# Designing an antibody Fv against elongation factor Tu

The target is elongation factor Tu from Kosakonia, the bacterial protein that delivers aminoacyl-tRNA to the ribosome. The sequence used here may represent a single domain. Its binding site combines a proline-rich loop, neighbouring strands with both basic and hydrophobic side chains, and the N-terminus.

Target sequence: MRKIYASIKLLDKENGGRASPIPPVQFRCLLLFAGVKELSAYPYDCRIFFEEGDKGVDPGEEIDNVPIAFLSPEKIFPYIQVGTSFTIRDGKIIGDGVITSIDSCI

Starting Fv: VH: QVHLQQSGAELLRPGTSVKMSCKASGYTFRNYFIGWTKQRPGHGLEWIGDIYPGYDYINYNEKFKGKATLTADKSSSTAYMQFSSLTSEDSAIYYCARATSFFSRPYGTEYWGQGTSVTVSS VL: DIILTQDELSNPVTSGESVSISCRSSKSLDHDFFRQEFNWFLQRPGQSPQLLIYLASKRFSGVSDRFSGSGSGTDFTLEISRVKAEDVGVYYCQQNLFLPPTFGGGTKLEIK

All structures and binding changes here are computed by a structure prediction model, not measured. The prefixes H: and L: mark the binder's heavy and light chains, and unprefixed residues belong to the target. Numbering runs sequentially along each chain rather than following an antibody scheme. Each variant is made from, and compared with, the best design so far, called the baseline.

## Variant 1: L:Asp32Asn and L:Leu97Phe

Judged against the baseline, L:Asp32Asn with L:Leu97Phe confers greatly diminished predicted binding. In CDR-L1, L:Asp32 forms a salt bridge with Arg2. In CDR-L3, L:Leu97 rests against Leu71 and hydrogen-bonds through its backbone to Arg28 and Arg47. The variant cannot be placed reliably on the target. Lost charge or added bulk could be responsible, and the starting design remains the baseline.

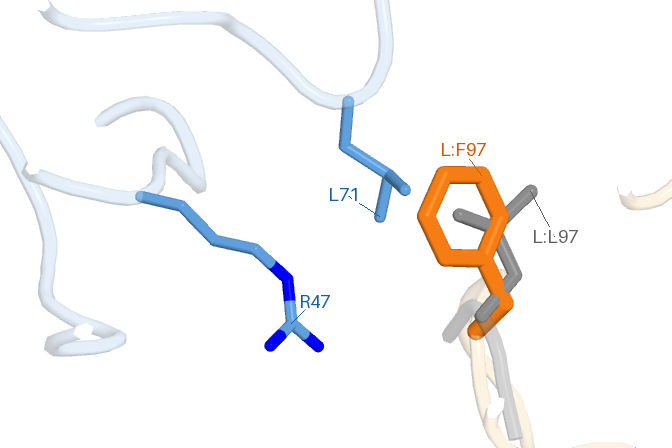
L:Leu97Phe beside Arg47 and Leu71, with the old side chain in gray, the new one in orange and target residues in blue. Throughout, dashed lines are the polar contacts of just the one model drawn; the discussion ignores those that don't recur across predictions.

## Variant 2: H:Asp56Glu and L:Leu97Arg

With H:Asp56Glu and L:Leu97Arg, the predicted hold on the target is much looser, and the pair is dropped. H:Asp56, in CDR-H2, only grazes Arg18 and Ser20, and glutamate preserves its charge. Arginine at L:97 would put a positive charge near Arg47 and Arg28, making it the likelier culprit. However, the substitutions are not separated, and no dependable complex emerges.

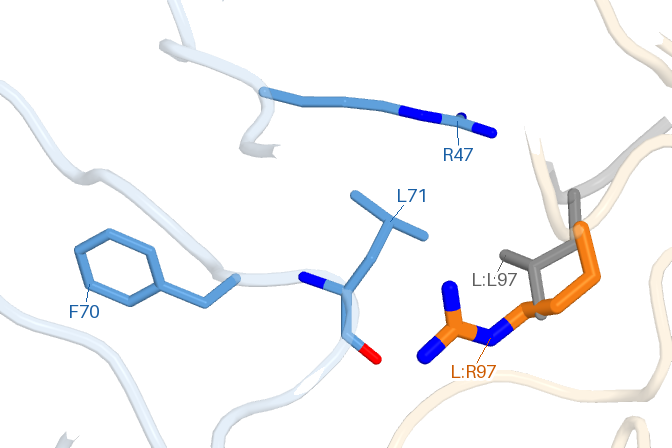
L:Leu97Arg, laid onto the baseline pose, with Arg47, Phe70 and Leu71.

## Variant 3: L:Phe33Val

According to the structural model, L:Phe33Val increases binding. The CDR-L1 phenylalanine lies against Met1, Lys3, Phe49 and Ala69, and valine keeps these contacts except for Phe49. Neighbouring L:Asp32 gains a hydrogen bond to the Arg2 backbone, while H:Phe33 loses contact with Val25. A compact hydrophobic residue may let the loop settle better against the target's N-terminus. This variant becomes the baseline.

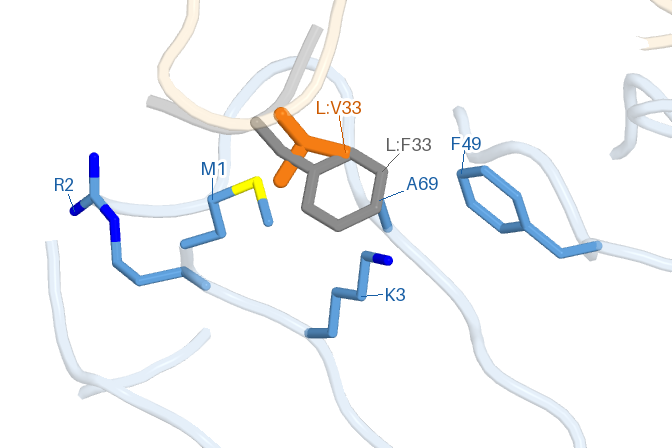
L:Phe33Val with Met1, Arg2, Lys3, Phe49 and Ala69.

## Variant 4: L:Phe34Tyr

L:Phe34Tyr gives a binder that is predicted to be looser than the baseline. This CDR-L1 ring sits among Arg47, Phe49, Ala69 and Leu71. Tyrosine retains those neighbours, reaches Phe70, and hydrogen-bonds to the backbone of Arg47, Ala69 and Leu71. Other contacts shift, and L:Leu97 loses its bond to Arg28. The richer contacts do not explain the decline, although burying a hydroxyl can cost more than its bonds repay. Phenylalanine stays.

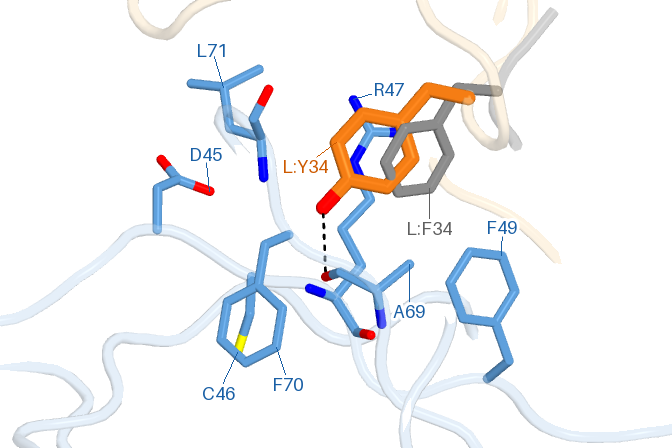
L:Phe34Tyr with Arg47, Phe49, Ala69, Phe70 and Leu71.

## Variant 5: H:Tyr57Trp

H:Tyr57Trp seems to hurt modelled binding severely. In CDR-H2, H:Tyr57 covers Pro23, Val25 and Phe27 and hydrogen-bonds to the Arg28 backbone. With tryptophan, the model finds no reliable arrangement. The larger ring lacks the hydroxyl and may also fit this surface poorly, so tyrosine is retained.

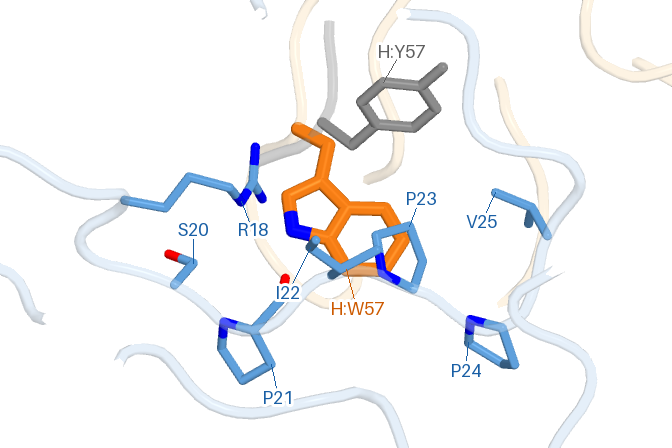
H:Tyr57Trp, laid onto the baseline pose, beside Arg18 and the stretch from Ser20 to Val25.

## Variant 6: H:Tyr52Asn and L:Phe98Val

Compared with the baseline, H:Tyr52Asn with L:Phe98Val confers far weaker predicted binding. H:Tyr52 in CDR-H2 leans on Pro23 and Val25, while L:Phe98 in CDR-L3 meets Leu71. Both substitutions remove an aromatic ring from a nonpolar patch, and the variant's position becomes uncertain. Either loss could matter, and neither substitution is kept.

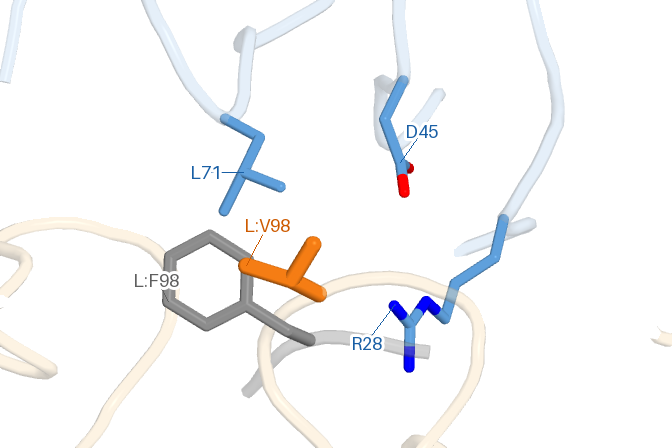
L:Phe98Val with Arg28, Asp45 and Leu71.

## Variant 7: L:Phe34Tyr and L:Leu99Glu

Combining L:Phe34Tyr with L:Leu99Glu makes the computed hold much looser. Tyrosine again bonds to the target backbone but no longer contacts Phe49. In CDR-L3, glutamate replaces leucine's packing against Arg28 with a salt bridge. Despite new bonds elsewhere, L:Leu97 loses its backbone bonds to Arg28 and Arg47, and L:Asp32 loses its bond to the Arg2 backbone. Tyrosine alone costs less, which suggests that glutamate adds to the penalty despite its complementary charge. The baseline stands.

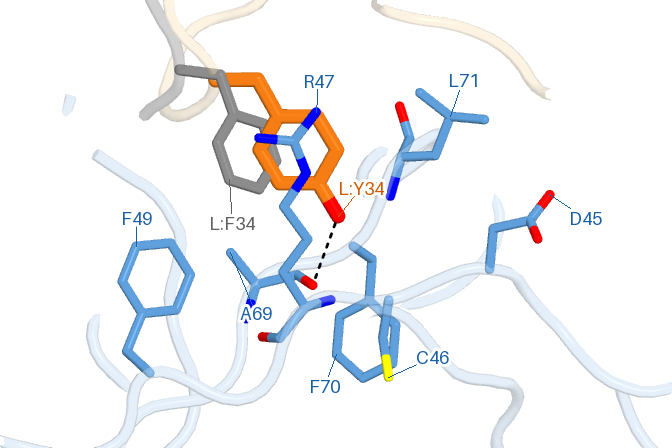
L:Phe34Tyr with Arg47, Phe49, Ala69, Phe70 and Leu71.

## Variant 8: H:Ser101Met and H:Phe103Asp

The model predicts that H:Ser101Met with H:Phe103Asp increases binding. Both lie in CDR-H3. Serine has no consistent target contact, and methionine only brushes Val25. Phenylalanine grazes Gln26, as does aspartate, which also comes near Glu51. Such marginal contacts do not explain the gain, and neither substitution can be credited alone. Both enter the baseline.

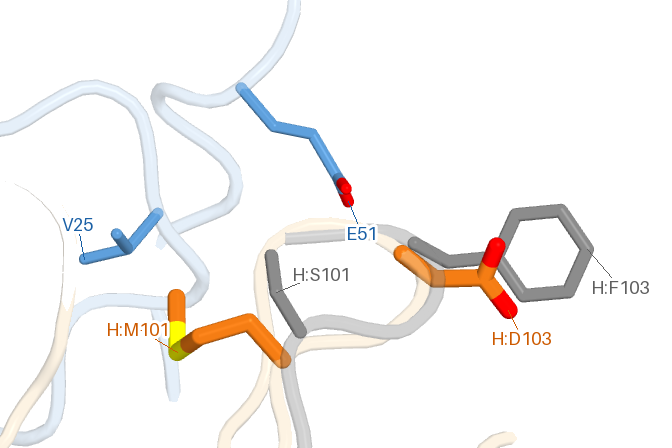
H:Phe103Asp and H:Ser101Met with Val25 and Glu51.

## Variant 9: H:Tyr55Leu and H:Ser104Arg

H:Tyr55Leu with H:Ser104Arg likely binds more loosely than the baseline in the model. H:Tyr55, in CDR-H2, lies along Pro21, Ile22, Pro23 and Pro24 and makes a backbone hydrogen bond to Arg18. Leucine keeps only Pro21 and Pro23.

H:Ser104, in CDR-H3, bonds to the Pro24 backbone, touches Val25 and Glu51, and pairs backbone to backbone with Gln26. Arginine instead bonds to the Glu51 backbone and forms a salt bridge with Asp54. H:Tyr57 also loses Val25 and its bond to Arg28. The new polar contacts apparently cannot offset the poorer fit along the loop, and the pair is discarded.

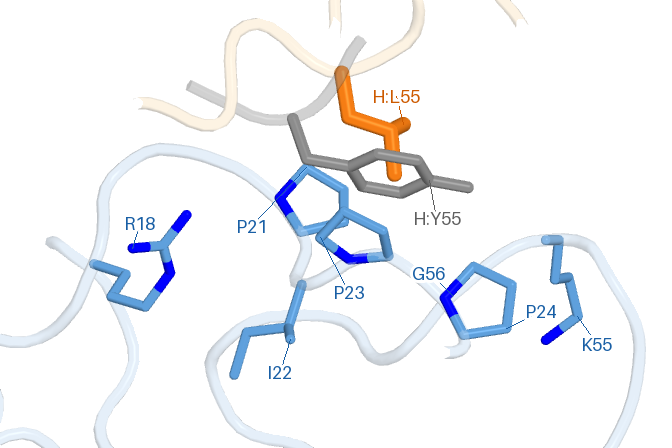
H:Tyr55Leu with Arg18, Pro21, Ile22, Pro23 and Pro24.

## Variant 10: L:Glu37Lys

L:Glu37Lys appears to harm predicted binding greatly. The CDR-L1 glutamate forms a salt bridge with Arg47, whereas lysine finds no steady partner. Across the interface, H:Ser104 also loses Pro24, Val25 and Gln26. Reversing the charge beside an arginine probably unsettles the whole Fv's placement. Glutamate stays.

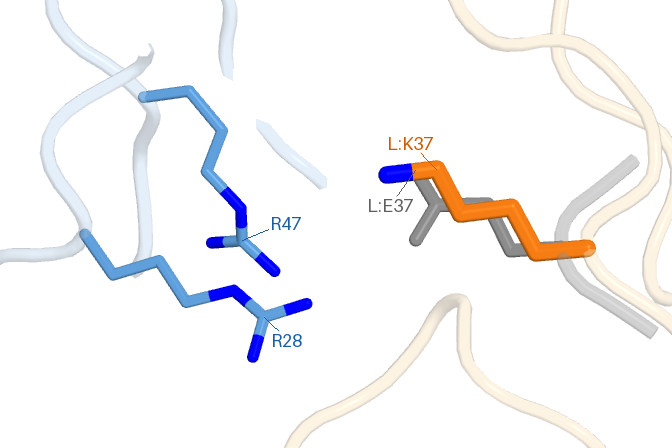
L:Glu37Lys with Arg28 and Arg47.

## Variant 11: H:Ser104Tyr

Judged against the baseline, H:Ser104Tyr confers essentially no change in predicted binding. Tyrosine gives up serine's bond to Pro24 but keeps the contacts with Val25 and Glu51 and the backbone pairing with Gln26. Tolerance of such different side chains suggests that the backbone matters more here. The baseline is unchanged.

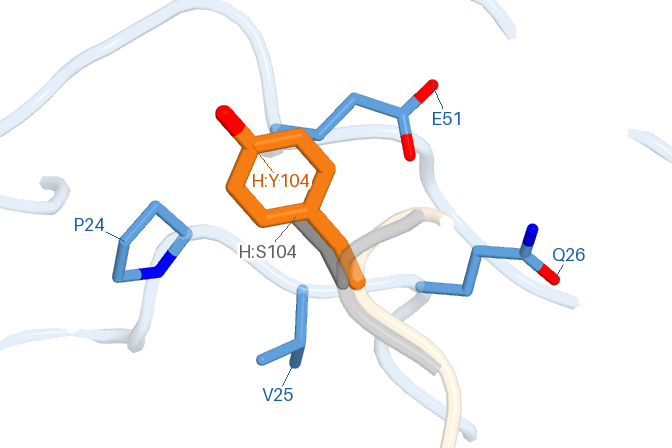
H:Ser104Tyr with Pro24, Val25, Gln26 and Glu51.

## Variant 12: H:Tyr55Glu

With H:Tyr55Glu, the expected hold is far looser, and tyrosine is kept. The model cannot settle on a complex once the ring lying along Pro21 to Pro24 is gone. Aromatic faces stack well against proline, whereas a carboxylate prefers water, which plausibly explains the loss.

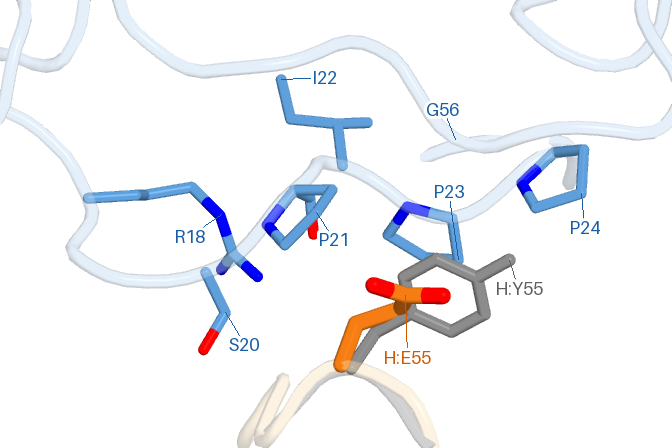
H:Tyr55Glu, laid onto the baseline pose, with Arg18 and Ser20 to Pro24.

## Variant 13: H:Tyr55Gly and H:Ser104Glu

According to the model, H:Tyr55Gly with H:Ser104Glu sharply decreases binding. Glycine removes the side chain covering the prolines, while glutamate brings a negative charge to a position near Glu51. Either could be costly, and there is no trustworthy structure to distinguish them. Neither is carried forward.

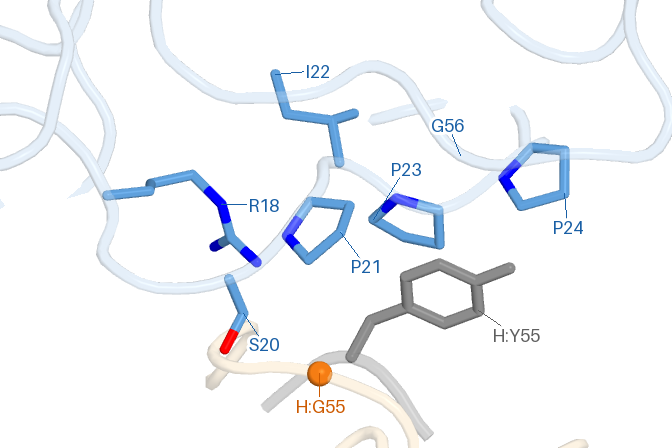
H:Tyr55Gly, laid onto the baseline pose, with Arg18 and Ser20 to Pro24.

## Variant 14: H:Ser104Gly and L:Leu99Phe

H:Ser104Gly with L:Leu99Phe gives a binder predicted to be tighter than the baseline. Glycine sheds serine's contacts with Pro24, Val25 and Glu51 but preserves the pairing with Gln26, to which H:Asp103 now adds a backbone hydrogen bond. Phenylalanine, like leucine, lies against Arg28. H:Arg105 no longer sits close to the like charge of Arg28, although L:Leu97 loses its bond to that residue.

Glycine's flexibility may help CDR-H3 align with the strand, and an aromatic ring may suit arginine's flat cationic group. Their contributions cannot be separated, and both join the baseline.

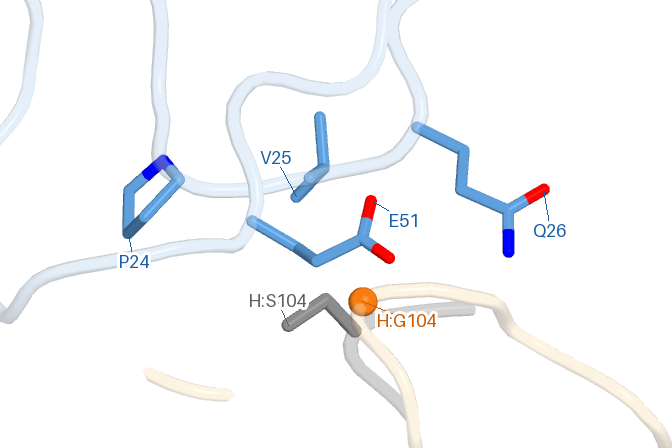
H:Ser104Gly with Pro24, Val25, Gln26 and Glu51.

## Variant 15: L:Leu97Asp and L:Phe98Trp

L:Leu97Asp with L:Phe98Trp seems to hurt computed binding badly, and the pair is dropped. Tryptophan maintains the contact with Leu71, but aspartate only skims Leu71 and Arg47, losing leucine's packing and backbone bond. CDR-L1 also loses its contact with Lys3 and its bonds to the Phe70 and Arg2 backbones. The contacts point toward aspartate, though tryptophan's bulk may contribute.

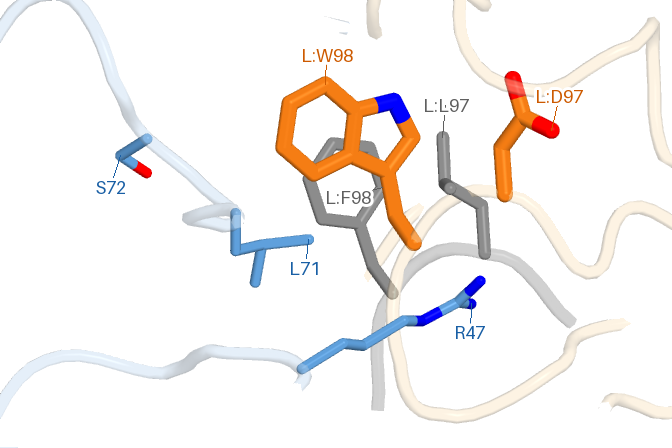
L:Leu97Asp and L:Phe98Trp with Arg47, Leu71 and Ser72.

## Variant 16: H:Tyr55Arg and L:Val33Leu

Against the baseline, H:Tyr55Arg with L:Val33Leu confers greatly reduced predicted binding. Arginine replaces the ring on the proline-rich loop with a flexible, charged chain, while leucine enlarges the residue facing Met1, Lys3 and Ala69. No reliable complex is found. Earlier results at H:55 cast suspicion on arginine without clearing leucine, and neither is kept.

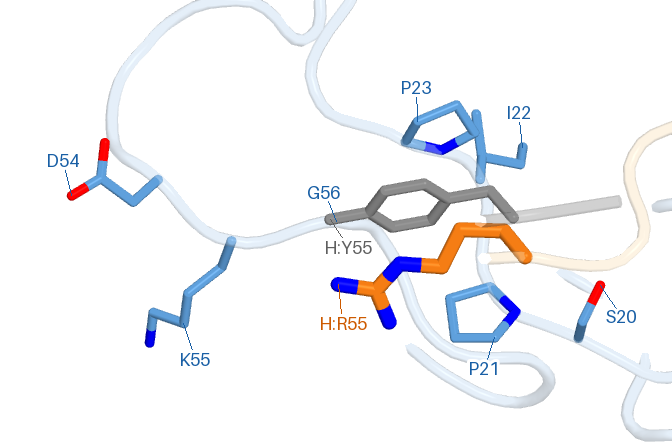
H:Tyr55Arg with Ser20 to Pro23 and Asp54 to Gly56.

## Variant 17: H:Arg105Tyr

With H:Arg105Tyr, the predicted hold is neither tighter nor looser. This CDR-H3 arginine touches Gln26 and Arg47, despite sharing the latter's charge. Tyrosine keeps both contacts, hydrogen-bonds to Arg47 and reaches Arg28. H:Asp50 gains a salt bridge with Arg28 and H:Phe33 meets Val25, but L:Phe99 loses Arg28. Gains and losses may cancel, and the baseline keeps arginine.

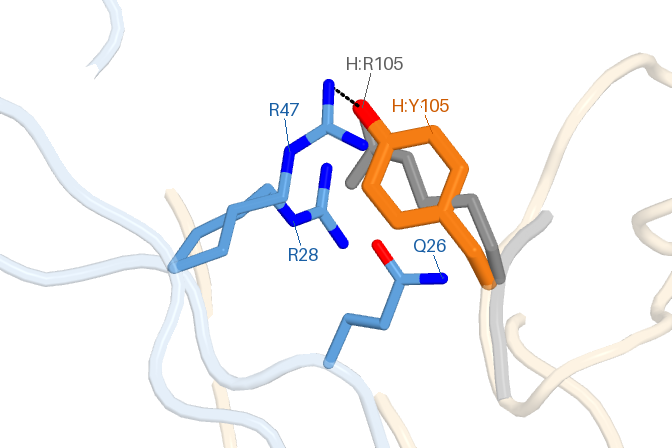
H:Arg105Tyr with Gln26, Arg28 and Arg47.

## Variant 18: H:Tyr57Ile and H:Gly104Asp

The model indicates that H:Tyr57Ile with H:Gly104Asp greatly decreases binding. Isoleucine lacks both the ring that covers Pro23, Val25 and Phe27 and tyrosine's hydroxyl. Aspartate adds charge and reduces flexibility where the backbone pairs with Gln26. The placement is too uncertain to apportion the loss, and the baseline stands.

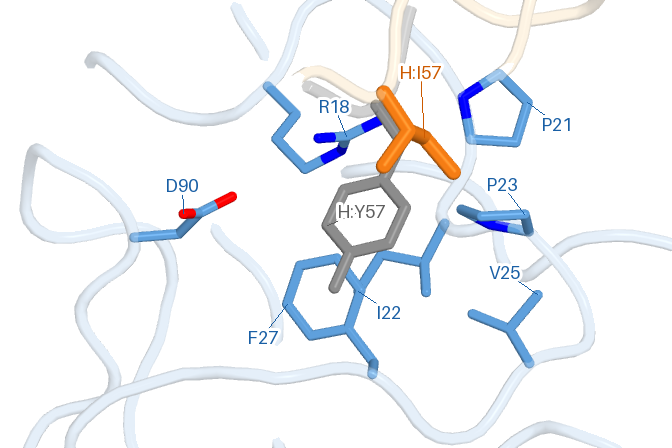
H:Tyr57Ile, laid onto the baseline pose, with Arg18, Pro23, Val25 and Phe27.

## What the target wants from a binder

The best design is variant 14, carrying H:Ser101Met, H:Phe103Asp, H:Ser104Gly, L:Phe33Val and L:Leu99Phe. Its interface is modelled with confidence, and its predicted binding is far better than that of the starting Fv.

Final Fv: VH: QVHLQQSGAELLRPGTSVKMSCKASGYTFRNYFIGWTKQRPGHGLEWIGDIYPGYDYINYNEKFKGKATLTADKSSSTAYMQFSSLTSEDSAIYYCARATMFDGRPYGTEYWGQGTSVTVSS VL: DIILTQDELSNPVTSGESVSISCRSSKSLDHDVFRQEFNWFLQRPGQSPQLLIYLASKRFSGVSDRFSGSGSGTDFTLEISRVKAEDVGVYYCQQNLFFPPTFGGGTKLEIK

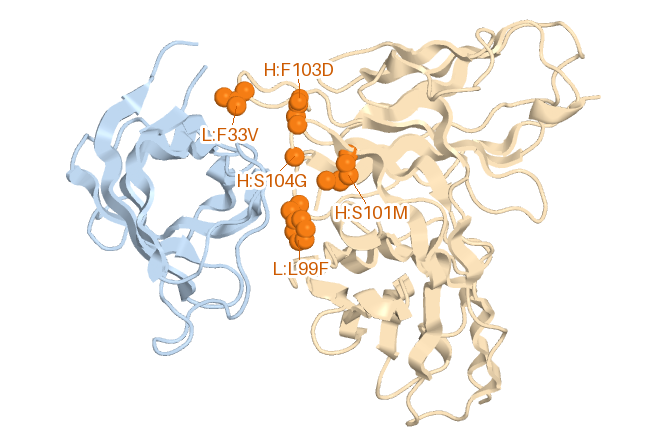
The final complex, with the target in pale blue, the binder in pale orange and the side chains that differ from the start as orange spheres.

On the heavy chain, the predictions favor tyrosines against the stretch from Pro21 to Phe27. The evidence is direct for H:55 and H:57, while H:52 changes only in a pair. CDR-H3 appears to need backbone pairing with Gln26 more than a particular side chain. Glycine at H:104 serves in the best design, and H:105 accepts arginine or tyrosine.

On the light chain, the predictions favor a compact valine at L:33, phenylalanine at L:34, and glutamate at L:37 opposite Arg47. With less certainty, because the substitutions come in pairs, they support aspartate at L:32 beside Arg2, leucine and phenylalanine at L:97 and L:98 against Leu71, and phenylalanine at L:99 against Arg28.

They disfavor removing the ring at H:55, enlarging it at H:57, adding a hydroxyl at L:34 and reversing the charge at L:37. Charged residues at L:97 and glutamate at L:99 appear only in much poorer variants. On this surface, an extra hydrogen bond or salt bridge does not by itself improve predicted binding, so the existing nonpolar fit and backbone pairing are worth preserving first.